# Mutations in a minibinder against a helix-turn-helix regulator

The target is a helix-turn-helix transcriptional regulator from Actinomycetes, or possibly one domain of it. Its binding site spans helices and loops, mixing arginines with nonpolar patches and accessible backbone.

Target sequence: MSIEPSWRVCPDEITPSHVCPTETAAHHAARLLAQGPGRDWRLRDLANLVHLSTSQLGRAFSQSFGMPPMRYLAHVRAHRLAELLVETDLPIGVAMTRVGWRNRGHAARQFTAIIGVSPSAYRLTATQRASLKCPCCGQRSELPR

The starting minibinder has 63 residues and meets the site with two helices.

Starting sequence: VKIATATFADDYEGFLKDALEMYLDLKESGNEDEAKDLKDDYEDYKEDYIMWRAWLAEKEAEQ

In silico complex, binder last:
């Protein structure tokens, strides 16, 4: 006589992705980095959070993403900084600190390498795009392309 | 291994060299606190690079 295990289901209401136990450690680490890029991440701490050595994490992450975890974090930070530069009026140095970069010169180089333009140039271009809205009514102007 | 992987190798070496050069410049200018902050980041980037190069070499040997 079989005993029904408590195959307690993924306890979802309407969440489309049950958090399945099959999420790899590399994908878990990437999610952690994407959710909190401003944290002072150390490679060792990330590896510990997903229960791997740094060597195991590096291999698994490279296999899944084609780049190692700290390089991936730099990409996450760059894209998050790009968002802050558009969404806020924070001084660029403050915005860099917000995304977890502690050295502004190196941060600017990383952002430029990843995004293709400097942080100040990126903000200037975004400000120009935003000013295309009609200031009187807030309606977006129709521009030919 | 694909062209994209080779591009990452070149970009990664540039990224690591930039960090090292900037660290050395900070040390030479006497900016000890900034140099220490960047050195911590550099050590993680270097460990990252070593692991990634090892992985890449394994993938190339499988071809």
């Amino acid at each position: 006589m079989s005993i029904e295990p408590s195959w307690r289901v993924c306890p979802d209401e309407i969440t489309p992705s049950h958090v399945c136990p099959t999420e790899t450690a590399a994908h878990h680490a990437a999610r952690l980095l994407a959710q909190g890029p401003g944290r002072d991440w150390r490679l060792r701490d990330l590896a510990n959070l997903v229960h791997l050595s740094t060597s195991q994490l590096g291999r698994a992450f490279s296999q899944s993403f084609g780049m190692p975890p700290m390089r991936y974090l730099a990409h996450v930070r760059a894209h998050r900084l790009a968002e802050l530069l558009v969404e806020t009026d924070l001084p660029i140095g403050v915005a860099m600190t917000r995304v977890g970069w502690r050295n502004r010169g190196h941060a600017a180089r990383q952002f430029t390498a990843i995004i293709g333009v400097s942080p100040s140039a990126y903000r200037l271009t975004a400000t120009q795009r935003a000013s295309l809205k009609c200031p009187c009514c807030g309606q977006r102007s129709e521009l030919p392309r | 291994v694909k062209i994209a992987t080779a591009t990452f190798a070149d970009d990664y070496e540039g990224f690591l060299k930039d960090a090292l050069e900037m660290y050395l410049d900070l040390k030479e200018s006497g900016n000890e606190d900034e140099a220490k902050d960047l050195k911590d980041d550099y050590e993680d980037y270097k460990e990252d690079y070593i692991m990634w190069r090892a992985w890449l070499a394994e993938k190339e040997a499988e071809q």

All structures and binding changes described here are computed predictions, not experimental observations. Each round mutates the best design so far, called the baseline, and is compared with it.

## Round 1: Y45->M/M51->N

Y45->M/M51->N is likely an improvement. In the binder's second helix, M45 keeps the tyrosine's contact with target H106 but leaves target M70. N51 trades packing against target L43, S55 and G58 for a hydrogen bond to the backbone of target T54, which may suit a short amide. Either mutation could be responsible, and both carry forward.

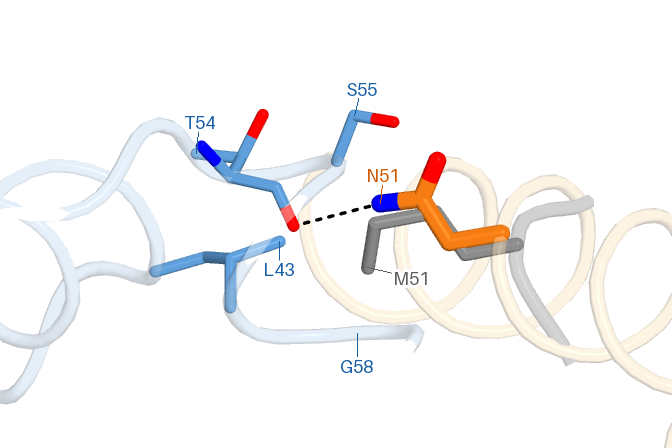
M51->N, with the old side chain in gray, the new in orange, and target L43, T54, S55 and G58 in blue. Dashes in these pictures mark polar contacts in a single prediction; a bond that most other predictions lack is treated as absent in the text.

## Round 2: D40->R/K59->L

The binder with D40->R/K59->L should bind about as avidly as the baseline. Binder position 40 switches its salt bridge from target R42 to target D40, while placing positive charge near target R42 and R102. L59 loses the hydrogen bond to target Q63. Gains and costs may cancel, and neither mutation is kept.

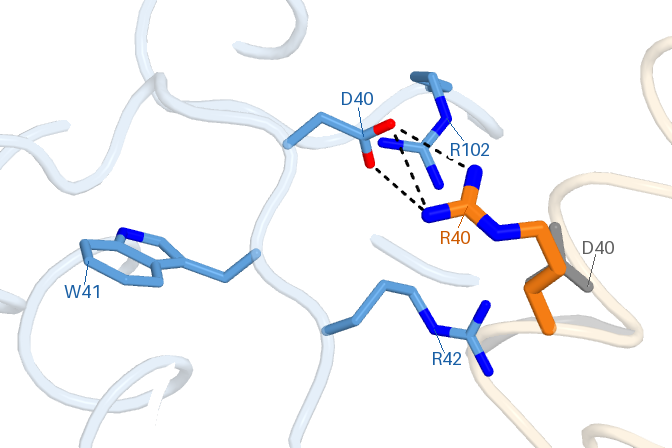
D40->R beside target D40, W41, R42 and R102.

## Round 3: D41->E/E58->K

After D41->E/E58->K, predicted affinity is essentially unchanged. The longer E41 reaches target H106 and hydrogen-bonds to it. This may be offset by the loss of salt bridges from binder E58 to target R59 and from binder D37 to target R102. The baseline stands.

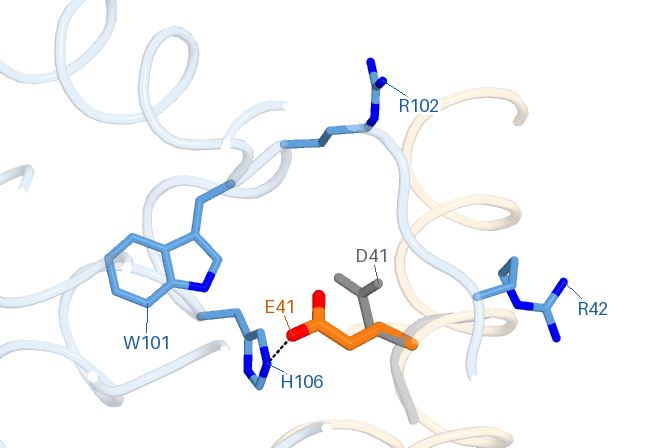
D41->E near target R42, R102 and H106.

## Round 4: A4->P/K59->L

The computed effect of A4->P/K59->L on binding is neutral. Binder loop position 4 only grazes target G66 with either side chain. The hydrogen bond to target Q63 disappears again, suggesting that it contributes little. Neither mutation is adopted.

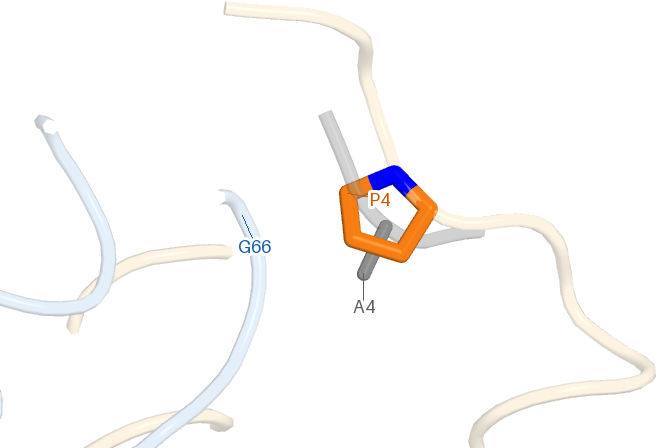
A4->P next to target G66.

## Round 5: D11->E/D40->R

The modelled interface after D11->E/D40->R is plausibly more stable. In the binder's first helix, D11 has no lasting partner, whereas E11, one methylene longer, forms a salt bridge with target R71. Binder R40 again pairs with target D40 amid like charges. Its neutral showing in round 2 hints that E11 matters more, but neither is tested alone. Both join the baseline.

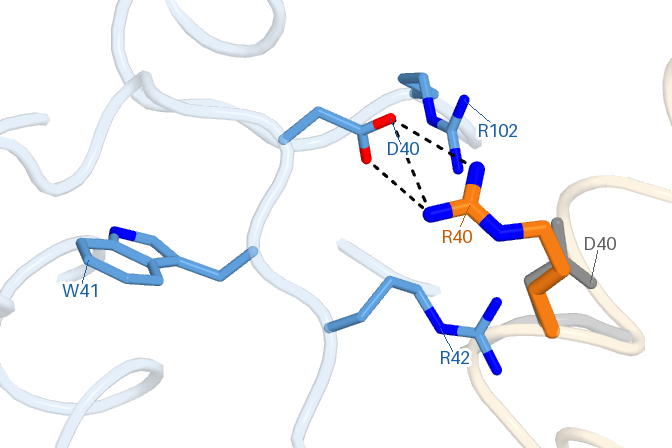
D40->R among target D40, W41, R42 and R102.

## Round 6: D33->K/E34->S

D33->K/E34->S is likely a wash. Binder position 33 engages the target with neither charge, and S34 gives up the glutamate's hydrogen bond to target N103. That bond appears dispensable, and the baseline is unchanged.

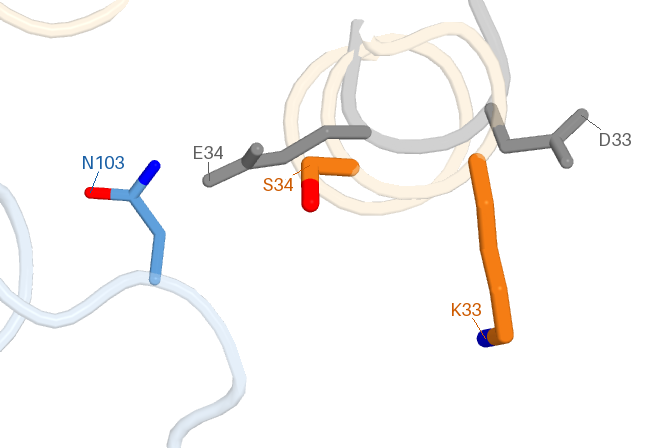
E34->S and D33->K with target N103.

## Round 7: L38->H/W52->V

The binder with L38->H/W52->V is expected to bind far less avidly than the baseline. H38 still lies against target H106, while V52 retains target P68 but loses target M67. Contacts from binder E34 to target N103 and binder D48 to target P69 also vanish. Valine may cover the nonpolar loop poorly, and histidine may be too polar to replace leucine. Both are discarded.

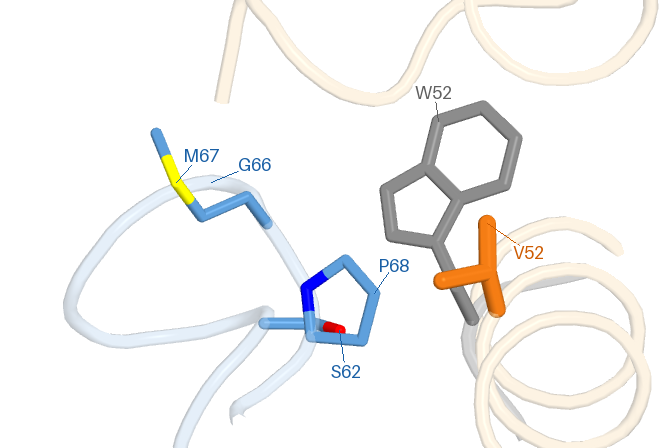
W52->V beside target S62, G66, M67 and P68.

## Round 8: L38->H/D44->Y

After L38->H/D44->Y, predicted affinity is much lower, and the variant cannot be placed reliably on the target. In the baseline, L38 rests on target H106, while D44 forms a salt bridge with target R42 and a hydrogen bond to the backbone of target L43. A bulky, neutral tyrosine probably cannot do the same, although H38, shared with round 7, may also contribute. The pair is dropped.

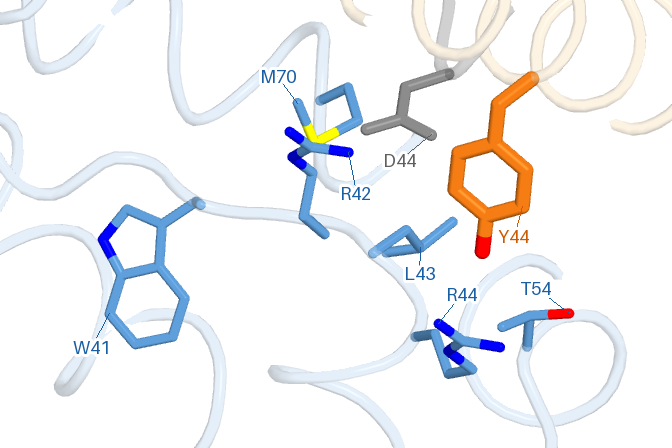
D44->Y with target R42, L43, T54 and M70.

## Round 9: D18->E/D48->E

D18->E/D48->E is predicted to be neutral for binding. E18 preserves the salt bridge to target R109. E48 leaves target P69 but hydrogen-bonds to the target backbone at R71 as well as M70, while binder W55 loses its bond to target Q63. Both positions seem to tolerate a longer acid, but the baseline stays.

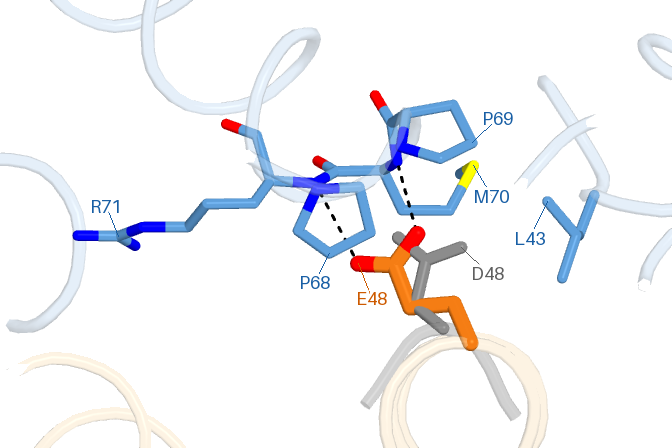
D48->E beside target P68, P69, M70 and R71.

## Round 10: G14->I/R40->H

With G14->I/R40->H, the computed interface is plausibly less stable. Like the glycine, I14 finds no steady partner. H40 stays against target R42 but loses the salt bridge to target D40, and binder Y12 leaves target R71. These losses could explain the result, as could an effect of isoleucine within the binder. Neither mutation is retained.

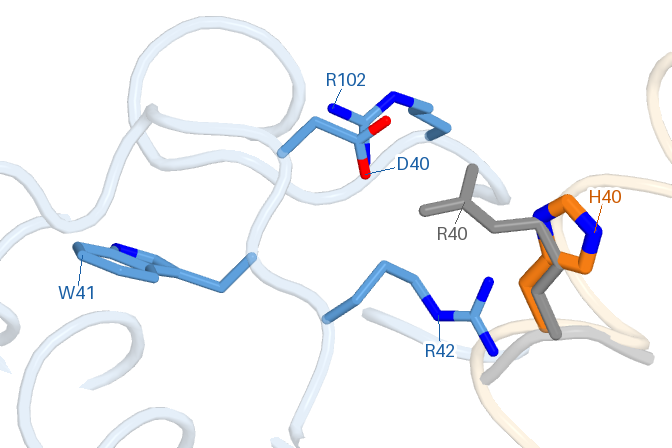
R40->H near target D40, W41, R42 and R102.

## Round 11: D44->V/W55->Y

D44->V/W55->Y is likely a setback. V44 touches target M70 but forfeits the salt bridge to target R42 and the backbone bond to target L43. Y55 lies against target R59, S62 and Q63 without the tryptophan's hydrogen bond to Q63. New packing apparently fails to repay the lost polar bonds, and the baseline stands.

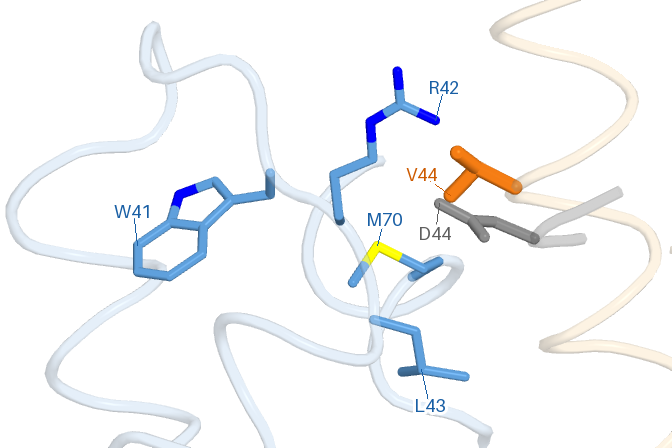
D44->V with target W41, R42, L43 and M70.

## Round 12: T5->H/D18->G

The binder with T5->H/D18->G should roughly match the baseline in predicted binding. Binder position 5 stays off the interface, while G18 loses the salt bridge to target R109 and merely brushes it. That bridge may be worth little, as is common for surface ion pairs. The mutations are not kept.

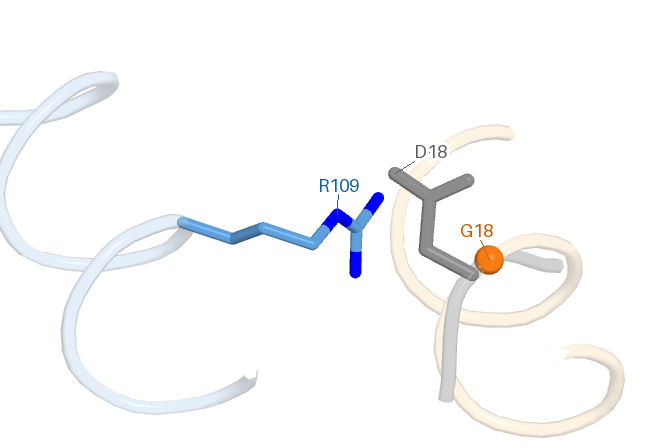
D18->G opposite target R109.

## Round 13: R40->Q/K59->S

After R40->Q/K59->S, expected affinity is about the same. Q40 loses the salt bridge to target D40 but removes the like-charge crowding and makes a backbone hydrogen bond with target R42. Binder D41 gains a salt bridge to that arginine, while S59 no longer bonds to target Q63. These exchanges may balance, and the baseline remains.

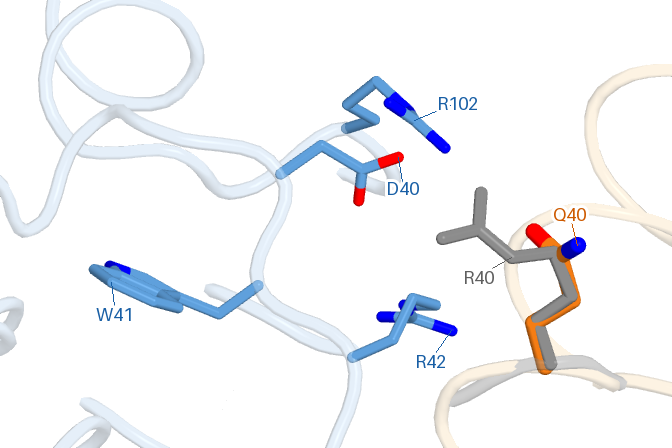
R40->Q beside target D40, W41, R42 and R102.

## Round 14: G14->Q/N51->Q

The predicted effect of G14->Q/N51->Q on binding is unfavorable. Q14 makes no lasting target contact. Q51 rests on target S55 and G58 in place of bonding to the backbone of target T54, perhaps because its amide reaches too far. Replacing binder G14 may also carry a cost, as in round 10. Both are set aside.

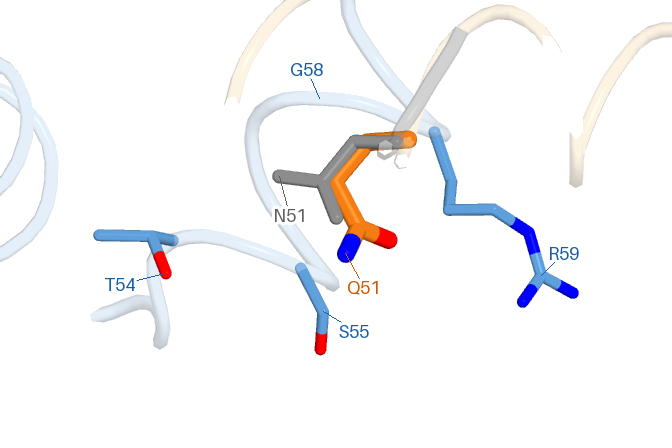
N51->Q near target T54, S55, G58 and R59.

## Round 15: A19->M/L38->A

The modelled interface after A19->M/L38->A is plausibly less stable. M19 gains fuller contact with target H106, but the small A38 loses it, and binder E34 releases target N103. Packing from the first helix may not substitute for the leucine in the second. The baseline is retained.

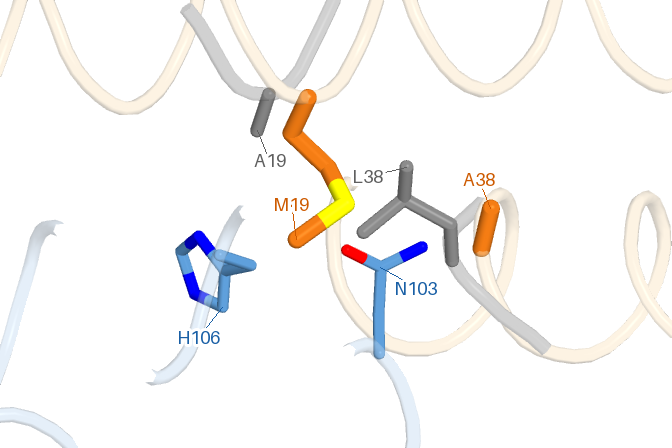
L38->A and A19->M with target N103 and H106.

## Round 16: F8->W/L38->S

F8->W/L38->S is likely a step backward. W8 keeps target R71 and shifts from target P68 to M67. S38 abandons target H106 and only skims target N103, which again loses its bond to binder E34. Removing the leucine's nonpolar bulk is a plausible cause, though W8 cannot be excluded. Neither carries forward.

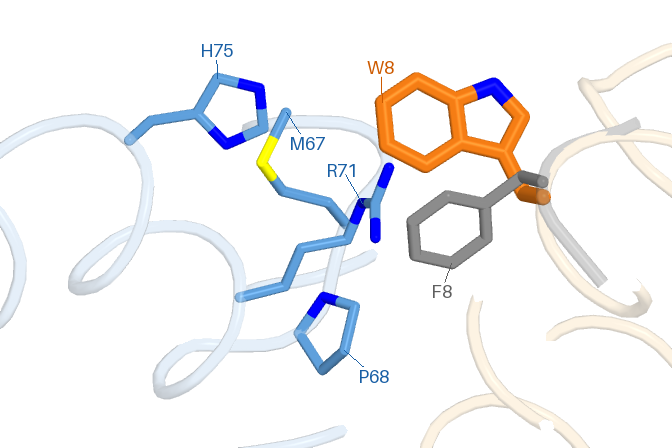
F8->W beside target M67, P68, R71 and H75.

## Round 17: M45->R/D48->K

The binder with M45->R/D48->K is predicted to bind far less avidly, and no dependable bound arrangement emerges. In the baseline, M45 contacts target H106, and D48 nestles against target P68, P69 and M70, bonding to the M70 backbone. Lysine cannot accept that hydrogen bond, and the added positive charges probably repel the arginine-rich site. The pair is rejected.

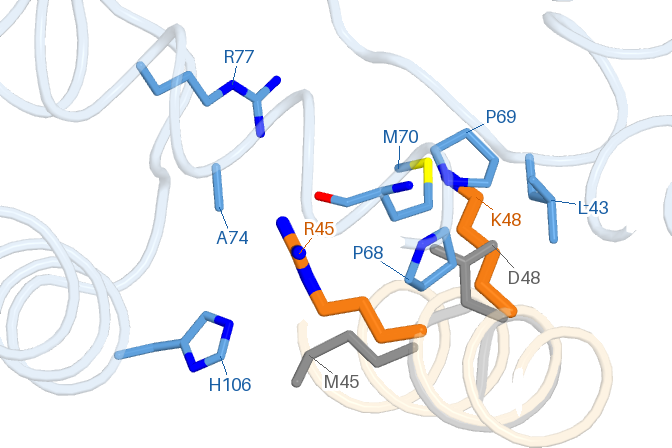
D48->K and M45->R laid onto the baseline's pose, near target P68, P69, M70 and H106.

## The final design

The best design comes from round 5 and carries D11->E/D40->R/Y45->M/M51->N. It is predicted to bind far better than the start, with a confidently modelled interface.

Final sequence: VKIATATFADEYEGFLKDALEMYLDLKESGNEDEAKDLKRDYEDMKEDYINWRAWLAEKEAEQ

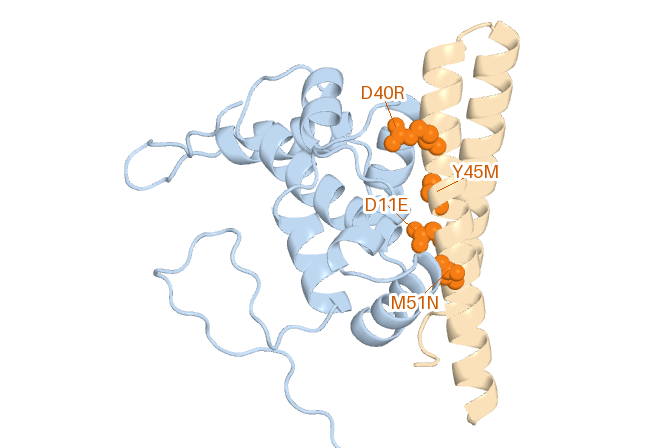
The final complex, with the target pale blue, the binder pale orange, and side chains that differ from the start as orange spheres.

## What the target wants from a binder

The predictions favor a largely acidic face that combines salt bridges with hydrogen bonds to the target backbone. Binder D44 engages target R42 and L43, an acid at binder position 48 meets the backbone of target M70, and the short amide of binder N51 meets that of target T54. Glutamate at binder position 11 reaches target R71.

They also favor sizeable nonpolar side chains: binder L38, M22 and M45 around target H106, binder W52 over target M67 and P68, and binder F8, Y12 and F15 along target R71. Binder W55 adds packing and a hydrogen bond at target Q63.

Binder positions 18, 34, 58 and 59 appear more forgiving, and position 40 accommodates arginine or glutamine. The predictions argue against small or polar replacements for binder L38, shrinking W52 or W55, removing the acid at 44, lengthening N51, and placing positive charges at 45 and 48. Both variants replacing binder G14 also fare worse, though no target contact there explains it. Because the mutations come in pairs, these preferences for single positions remain inferences.